Changes to a minibinder against Roseomonas thioredoxin

The target was the thiol reductase thioredoxin from Roseomonas.

Target sequence: MASIIAFSAFGRLPMRPVTDPELDSVLAESAPGEVSILYLWGSRCADCDAVRTALRSKPESFRWPGVRWLESDLRDDLRLATRFGLLGIPAFLIFAGRRPRGRITGWPGVPTFTRLVGEQLQRLH

Starting binder sequence: MKLKEFRERVDELFKSGLSKEEIFEEIRKAAREIYGDSAKEFPGGTLYFREMKDDGDDERIIHLAILLDDETLAVSIRDQKTGETYDYRKR

Predicted complex (target, then binder):
């Protein structure tokens, strides 16, 4: 069966689902130097729909060496929203190993998003 | 303590027999009554967020998140100073 993951909210970009109780152990699995980006999202979120469209149309814009993607649908686990004090979605939390290093709240479009992530990755070198 | 008063209100609402929509509105009202008005609410959709501060406290920050959709009301309250959480779910 070629269940084209094209019906996924994330297009062809693999994202690992995580919940709040799993997050610390999942981050602890990071390879040396690996960065994790945790995408927090939900339904009836126009900016999350825009992220989905961008992931499907421009998946290579979201790929960096040494970066893995995690995701959590806040409908499934609201605790991550309060743990990180979210005041909006989508949100992108950036971790070096288990250490939080930055965040992007909202969707500024692909060019701005990729620039902000690139800047964060440069600072981790 | 404002957090204790707020939590007791939410506890009562989840036991009240009110609909999910009614509980949601009553929680929003209780947050405003206890913590005052907030400019940091996420409008629209199925998610609501609010940052709340105790008046005169050591900058104690409480985060409130609420999910309301056709199937579920879920509430998460976190005291950022202590890390304590209080979570509720009704289907």
């Amino acid at each position: 069966m070629a269940s084209i993951i094209a019906f996924s909210a994330f297009g062809r970009l693999p994202m690992r689902p995580v919940t709040d109780p799993e997050l610390d152990s999942v981050l602890a699995e990071s390879a040396p130097g690996e960065v994790s980006i945790l995408y927090l999202w939900g339904s009836r979120c126009a900016d999350c729909d825009a992220v989905r469209t961008a992931l499907r149309s421009k998946p290579e814009s979201f790929r960096w060496p040494g970066v893995r993607w995690l995701e959590s649908d806040l409908r499934d686990d609201l605790r991550l929203a309060t743990r990180f004090g979210l005041l909006g979605i989508p949100a992108f939390l950036i971790f070096a190993g288990r250490r939080p290093r930055g965040r992007i709240t909202g969707w500024p479009g692909v060019p701005t998003f990729t620039r902000l992530v690139g800047e964060q990755l440069q600072r981790l070198h | 303590m404002k957090l204790k008063e707020f939590r007791e209100r939410v506890d009562e609402l989840f036991k009240s027999g009110l609909s999910k929509e009614e509980i949601f509105e009553e929680i929003r009202k209780a947050a405003r009554e206890i913590y005052g008005d907030s400019a940091k609410e996420f409008p629209g959709g199925t998610l609501y967020f609010r940052e709340m501060k105790d008046d005169g406290d050591d900058e104690r920050i409480i985060h409130l998140a609420i999910l309301l959709d056709d199937e579920t009301l879920a509430v998460s309250i976190r005291d950022q100073k202590t890390g304590e959480t209080y979570d509720y779910r009704k289907r």

All structures and effects on binding below are a prediction model's presumably reasonable guesses, and none was measured.

The binder was first altered by I66N/R78E, and its predicted grip on the target was greatly loosened. In the starting design, Arg78 on the fourth strand lay against the target's helix residues Thr82 and Arg83, while Ile66 on the third strand only grazed the target's Leu78. The variant could not be placed on the target with confidence. Reversing the charge at 78 or putting a polar residue into the strand at 66 could each have been responsible. The starting design remained the current lead.

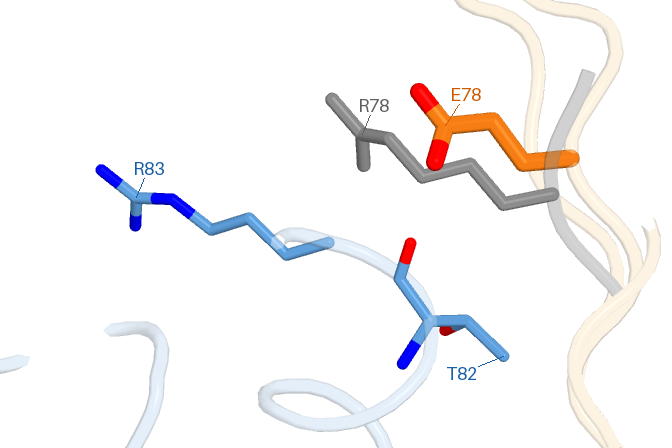
R78E is shown near target Thr82 and Arg83, with the variant laid onto the earlier pose, the old side chain gray, the new one orange and target residues blue. Here and below, any dashes link polar atoms that lie close in one sampled model; the text goes by what most predictions agree on, which may be fewer bonds.

Set against the current lead, the F42Y/E51R variant was predicted to bind tighter. On the binder's first strand, Phe42 had rested on the target's Gly88, whereas Tyr42 rested on the neighboring Leu87, which plausibly offered the ring more nonpolar surface. Binder position 51 hardly reached Leu87 as either glutamate or arginine, and the binder's Phe49 lost its contact with target Ile89. Neither change was tested alone, and both were carried forward.

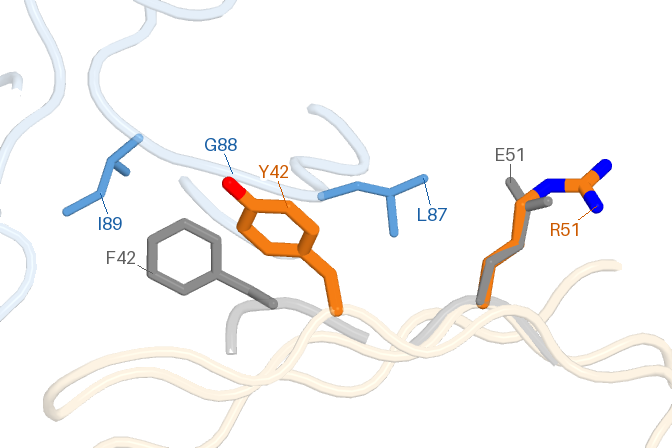
F42Y and E51R are shown with target Leu87, Gly88 and Ile89.

The modelled interaction of the Y42L/D69V variant kept about the strength of the current lead. The binder's Leu42 made no lasting contact where tyrosine had reached target Leu87, but Val69 settled against target Arg75, which aspartate had only brushed. The binder's Asp70 also formed a salt bridge with Arg75, and its Phe49 and Leu67 reached target Leu74, while its Thr46 lost a hydrogen bond to the backbone of target Ser43. Gains and losses may have cancelled, and the changes were not kept.

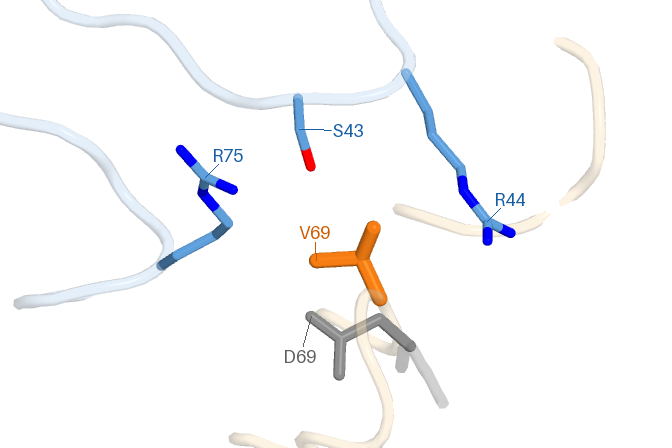
D69V is shown with target Ser43, Arg44 and Arg75.

With H63V/E84K, the binder's predicted grip loosened. Val63 on the third strand touched the target's Thr82 and Gly85, just as histidine had, and binder position 84 had no stable contact with either charge. The contacts therefore did not explain the drop, although a site made of a threonine and exposed glycine backbone might prefer a polar partner. The current lead stood.

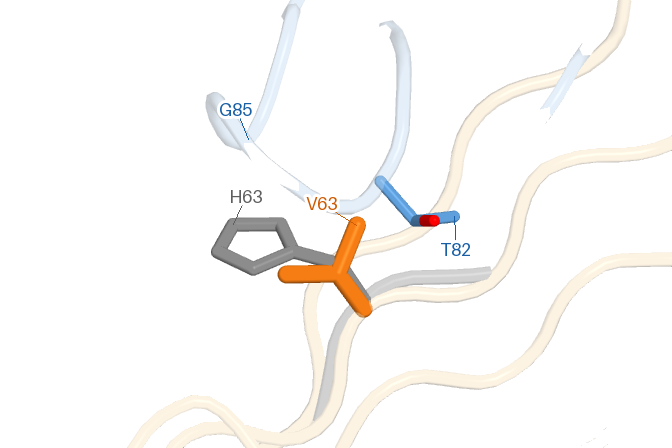
H63V is shown with target Thr82 and Gly85.

Compared with the current lead, the F49L/R78W variant was expected to bind far more weakly. Phe49 on the binder's second strand had covered the target loop at Leu86, Leu87 and Gly88, and binder Arg78 had lain along target Thr82 and Arg83. No reliable bound arrangement emerged for the variant. Leucine may have been too small to replace the flat ring, or tryptophan too bulky beside the helix. Both changes were dropped.

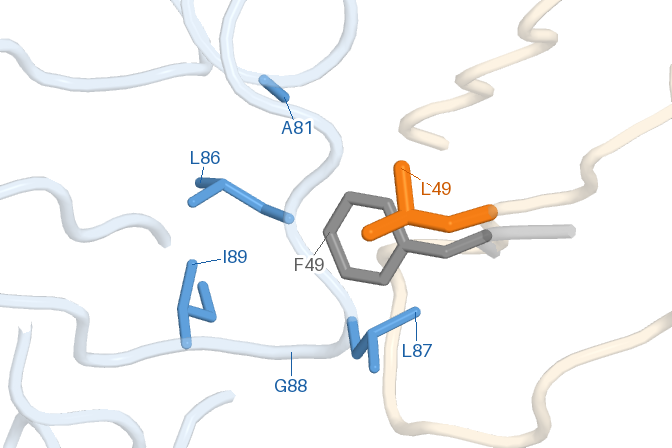
F49L is shown with target Ala81, Leu86, Leu87, Gly88 and Ile89.

The computed interaction of the G36V/R51E variant gained strength over the current lead. Binder position 36 lay in a loop and had no consistent target contact before or after, and the restored Glu51 only skimmed target Leu87, as arginine had. The new contacts appeared elsewhere, between binder Lys40 and target Leu87 and between binder Phe49 and target Ala81. Replacing a flexible glycine may have shifted the loop, but that could not be separated from the charge reversal at 51. This variant became the current lead.

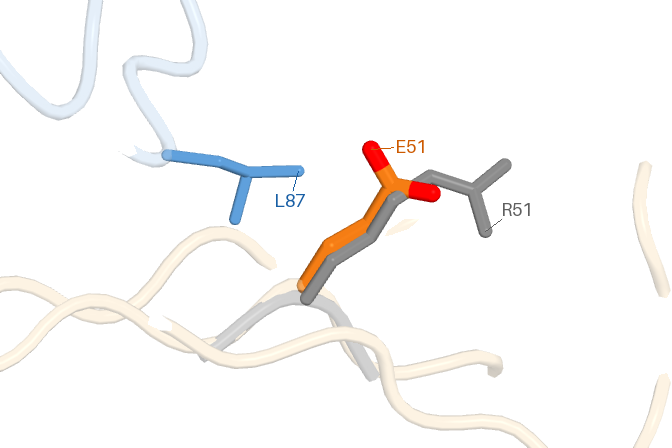
R51E is shown with target Leu87.

The binder was next altered by R50Y alone, which tightened its predicted grip. This second-strand position made only marginal contact with target Leu87 as either residue, so the benefit was probably indirect. Tyrosine suits beta strands and may have steadied the stretch leading into this one. There, binder Thr46 gained a backbone-to-backbone hydrogen bond and further hydrogen bonding with target Ser43, and binder Leu47 reached target Leu74. Binder Lys40 and Tyr42 lost contacts with target Leu87 and Gly88, respectively. The change was kept.

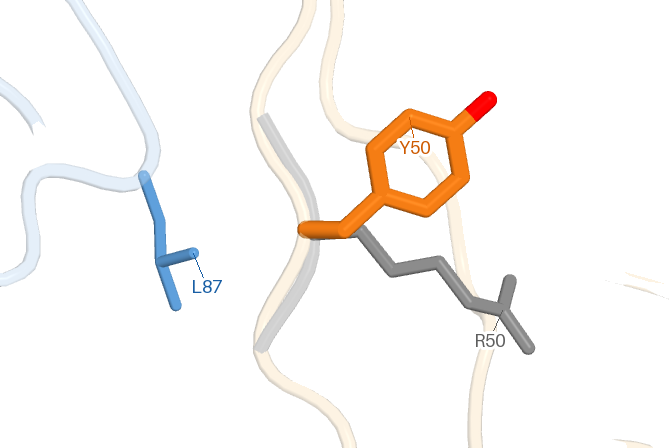
R50Y is shown with target Leu87.

Next to the current lead, the Y42E/I66L variant was predicted to bind more weakly. The binder's Glu42 lay against target Cys45 instead of Leu87, while position 66 stayed at the fringe of target Leu78. Binder Phe49 gained target Leu74, but Leu47 lost target Ile89, Glu51 lost target Leu87, and Thr46 lost its backbone pairing with target Ser43. A carboxylate was presumably a poor substitute for a ring beside leucine, though I66L may have contributed. Neither change was retained.

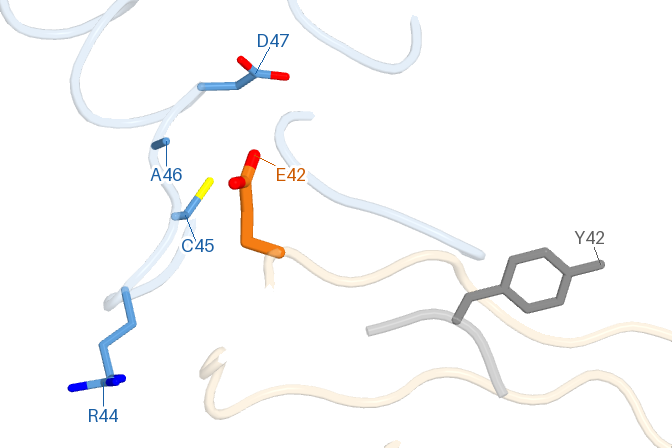
Y42E is shown with target Arg44, Cys45, Ala46 and Asp47, with the old binder laid onto the new pose.

The modelled interaction of the F49I/R78S variant lost a great deal of strength against the current lead. Binder Phe49 had spanned the target's Ala81 and the loop from Leu86 to Ile89, but isoleucine reached only Leu86 and Leu87. Binder Ser78 kept target Thr82 and lost Arg83. Binder Leu47 also left target Leu74, and Thr46 traded its backbone pairing for a different hydrogen bond to target Ser43. The smaller footprint at 49 suggested that a branched aliphatic side chain could not stand in for the ring, although the serine may have shared the blame. The variant was set aside.

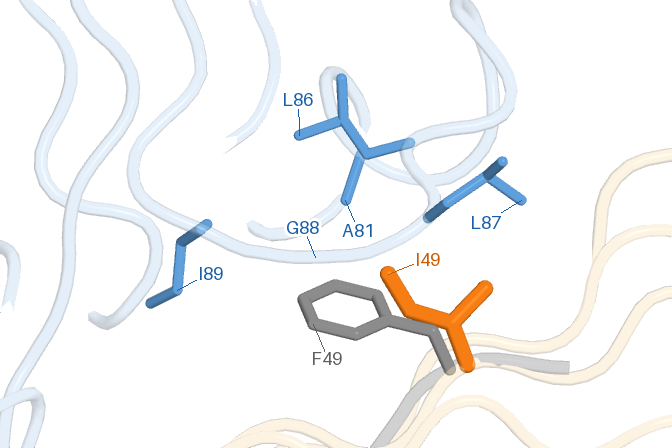
F49I is shown with target Ala81, Leu86, Leu87, Gly88 and Ile89.

The single change L67V loosened the binder's predicted hold. Leu67 on the third strand had leaned on target Arg75, and valine kept that contact while adding target Leu78. The contacts did not account for the loss, though the longer leucine may have fitted better along the nonpolar part of the arginine. Leucine stayed.

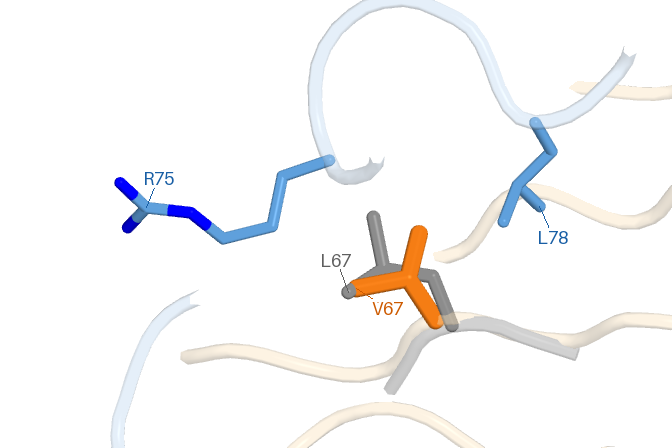
L67V is shown with target Arg75 and Leu78.

Against the current lead, the L47K/L64A variant was computed to bind much more weakly. Binder Leu47 had sat against the target's hydrophobic Leu74 and Ile89. Lysine still touched Ile89, but left Leu74 and hydrogen bonded to the backbone of target Ser43 and Arg44, while binder Thr46 lost its hold on those same residues. The charged tip may thus have displaced a useful neighbor. Binder position 64 scarcely met target Thr82 in either form, though alanine there could have weakened the binder's own packing. The changes were discarded.

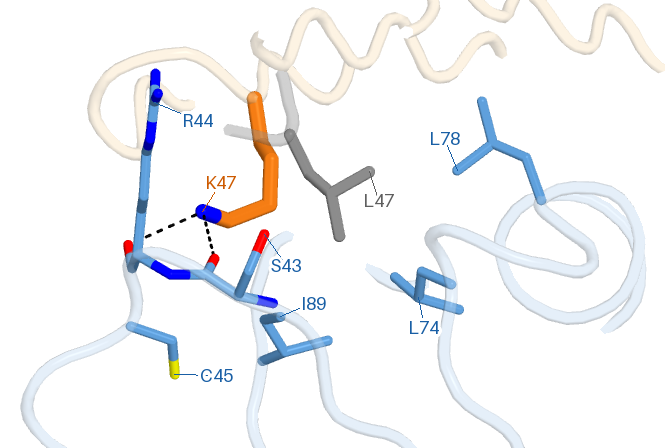
L47K is shown with target Ser43, Arg44, Cys45, Leu74, Leu78 and Ile89.

The predicted interaction of the H63Q/V75L variant was about as strong as that of the current lead. Binder Gln63 preserved the contacts with target Thr82 and Gly85, plausibly because glutamine resembles histidine in reach and polarity. Binder position 75 remained only just in touch with target Leu78. The binder's Glu51, Ser76 and Arg89 each gave up some contact at no evident net cost. The current lead was unchanged.

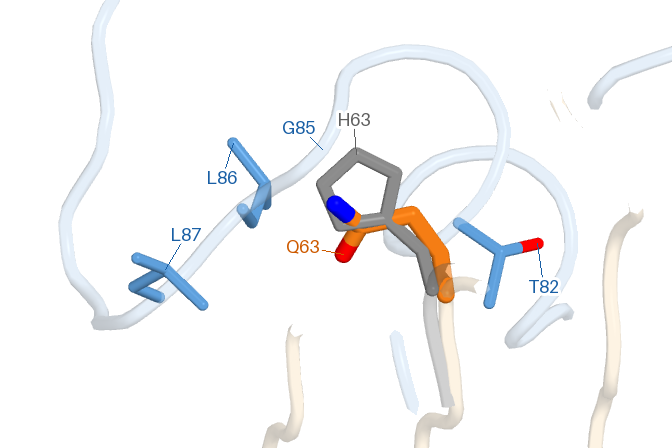
H63Q is shown with target Thr82, Gly85, Leu86 and Leu87.

Altering the binder by G44L/R78T left its expected grip about as it was. On the first strand, Leu44 reached target Cys45 and Ile89, where glycine had only brushed Ile89. Binder Thr78 lost target Arg83 but stayed against Thr82 and hydrogen bonded to it. Among other shifts, binder Thr46 lost its hydrogen bonds to target Ser43, and binder Phe49 replaced Leu47 against target Leu74. Neither Arg78 nor the Thr46 bonds appeared indispensable to the binder, perhaps because the new contacts compensated. The variant was not adopted.

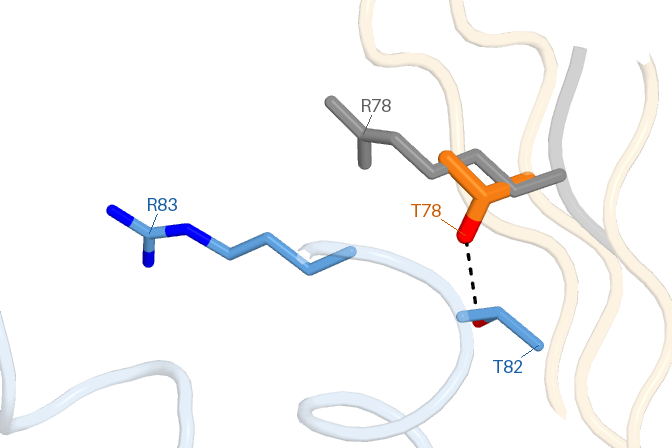
R78T is shown with target Thr82 and Arg83.

Relative to the current lead, the H63F variant was predicted to bind far more weakly. Phenylalanine touched target Thr82 and Gly85 as histidine had, but binder Thr46 lost its backbone pairing with target Ser43, and binder Arg89 lost its hydrogen bond to the backbone of target Arg75. The larger, nonpolar ring may have disturbed how the whole sheet sat. Together with the valine and glutamine variants, this suggested a preference for a polar side chain at 63. Histidine stayed.

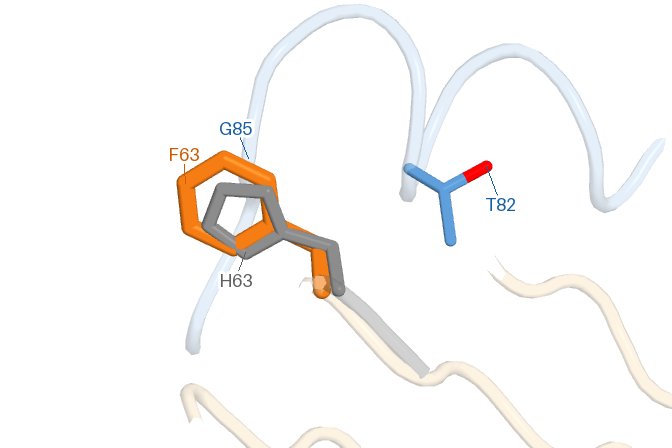
H63F is shown with target Thr82 and Gly85.

The computed interaction of the A39V/E51R variant lost much strength against the current lead. Binder Glu51 had rested on target Leu87, which arginine hardly reached, and loop position 39 had no lasting target contact either way. The binder's Ser38 and Lys40 moved onto Leu87, its Tyr42 slid from there to target Gly88, and its Thr46 lost the hydrogen bonds to target Ser43. Since E51R had earlier been part of an improvement, a loop rearranged by valine was a plausible cause, but an unproven one. Neither change was kept.

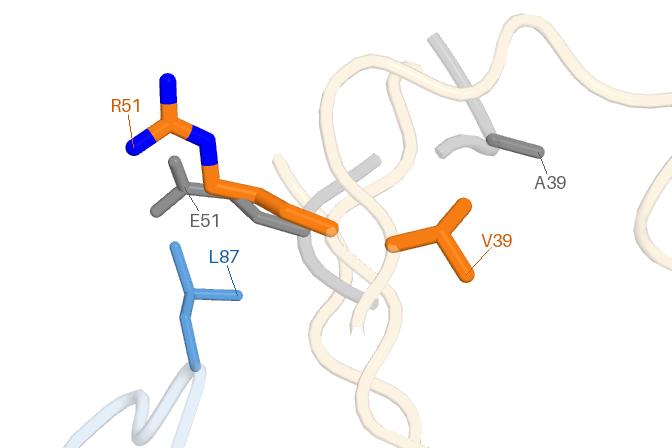
E51R and A39V are shown with target Leu87.

The binder was altered by L47D/D69L, and its predicted grip slackened sharply. Where Leu47 had nestled against target Leu74 and Ile89, aspartate only grazed them and Gly42, and binder Thr46 lost a hydrogen bond to target Ser43. New contacts from binder Leu69 to target Arg75 and from binder Phe49 to Leu74 did not make up the difference. As with lysine, a charge at 47 probably suited this hydrophobic patch poorly, and the variant was dropped.

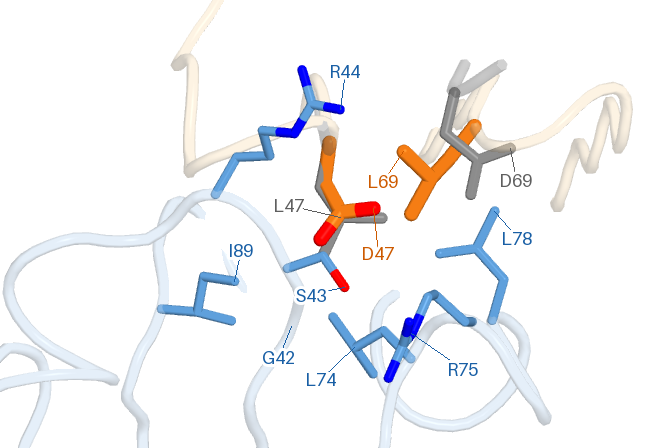
L47D and D69L are shown with target Gly42, Ser43, Arg44, Leu74, Arg75, Leu78 and Ile89.

The best design overall was the one reached with R50Y. It differed from the start by G36V/F42Y/R50Y, with position 51 back at glutamate. It was predicted to bind far better than the start, and its interface was modelled with confidence.

Final binder sequence: MKLKEFRERVDELFKSGLSKEEIFEEIRKAAREIYVDSAKEYPGGTLYFYEMKDDGDDERIIHLAILLDDETLAVSIRDQKTGETYDYRKR

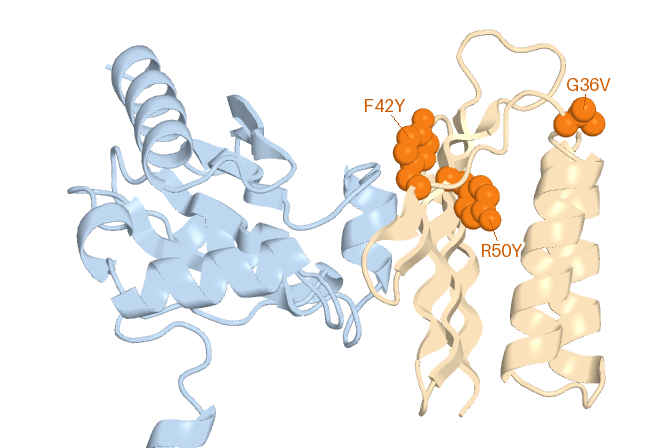
The final complex is shown with the target pale blue, the binder pale orange and the side chains that differ from the start as orange spheres.

The predictions favored a binder sheet that brought hydrophobic side chains to the target's Leu74, Ala81 and Leu86 to Ile89 loop, with leucine at binder position 47, an aromatic ring at 49 and tyrosine at 42. Beside these, binder Thr46 hydrogen bonded to target Ser43. Along the target's Arg75 to Gly85 stretch, they favored leucine over valine at binder position 67 and a medium-sized polar residue, histidine or glutamine, at 63, with the binder's Ser76, Arg78 and Gln80 gathered around target Thr82. Binder Tyr50, and possibly Val36, seemed to help indirectly.

The clearest things to avoid in the binder were phenylalanine at 63 and valine at 67, each tested alone. Paired changes also argued, less directly, against a charge at 47, an aliphatic replacement at 49, glutamate at 42 and the combination of Val39 with Arg51.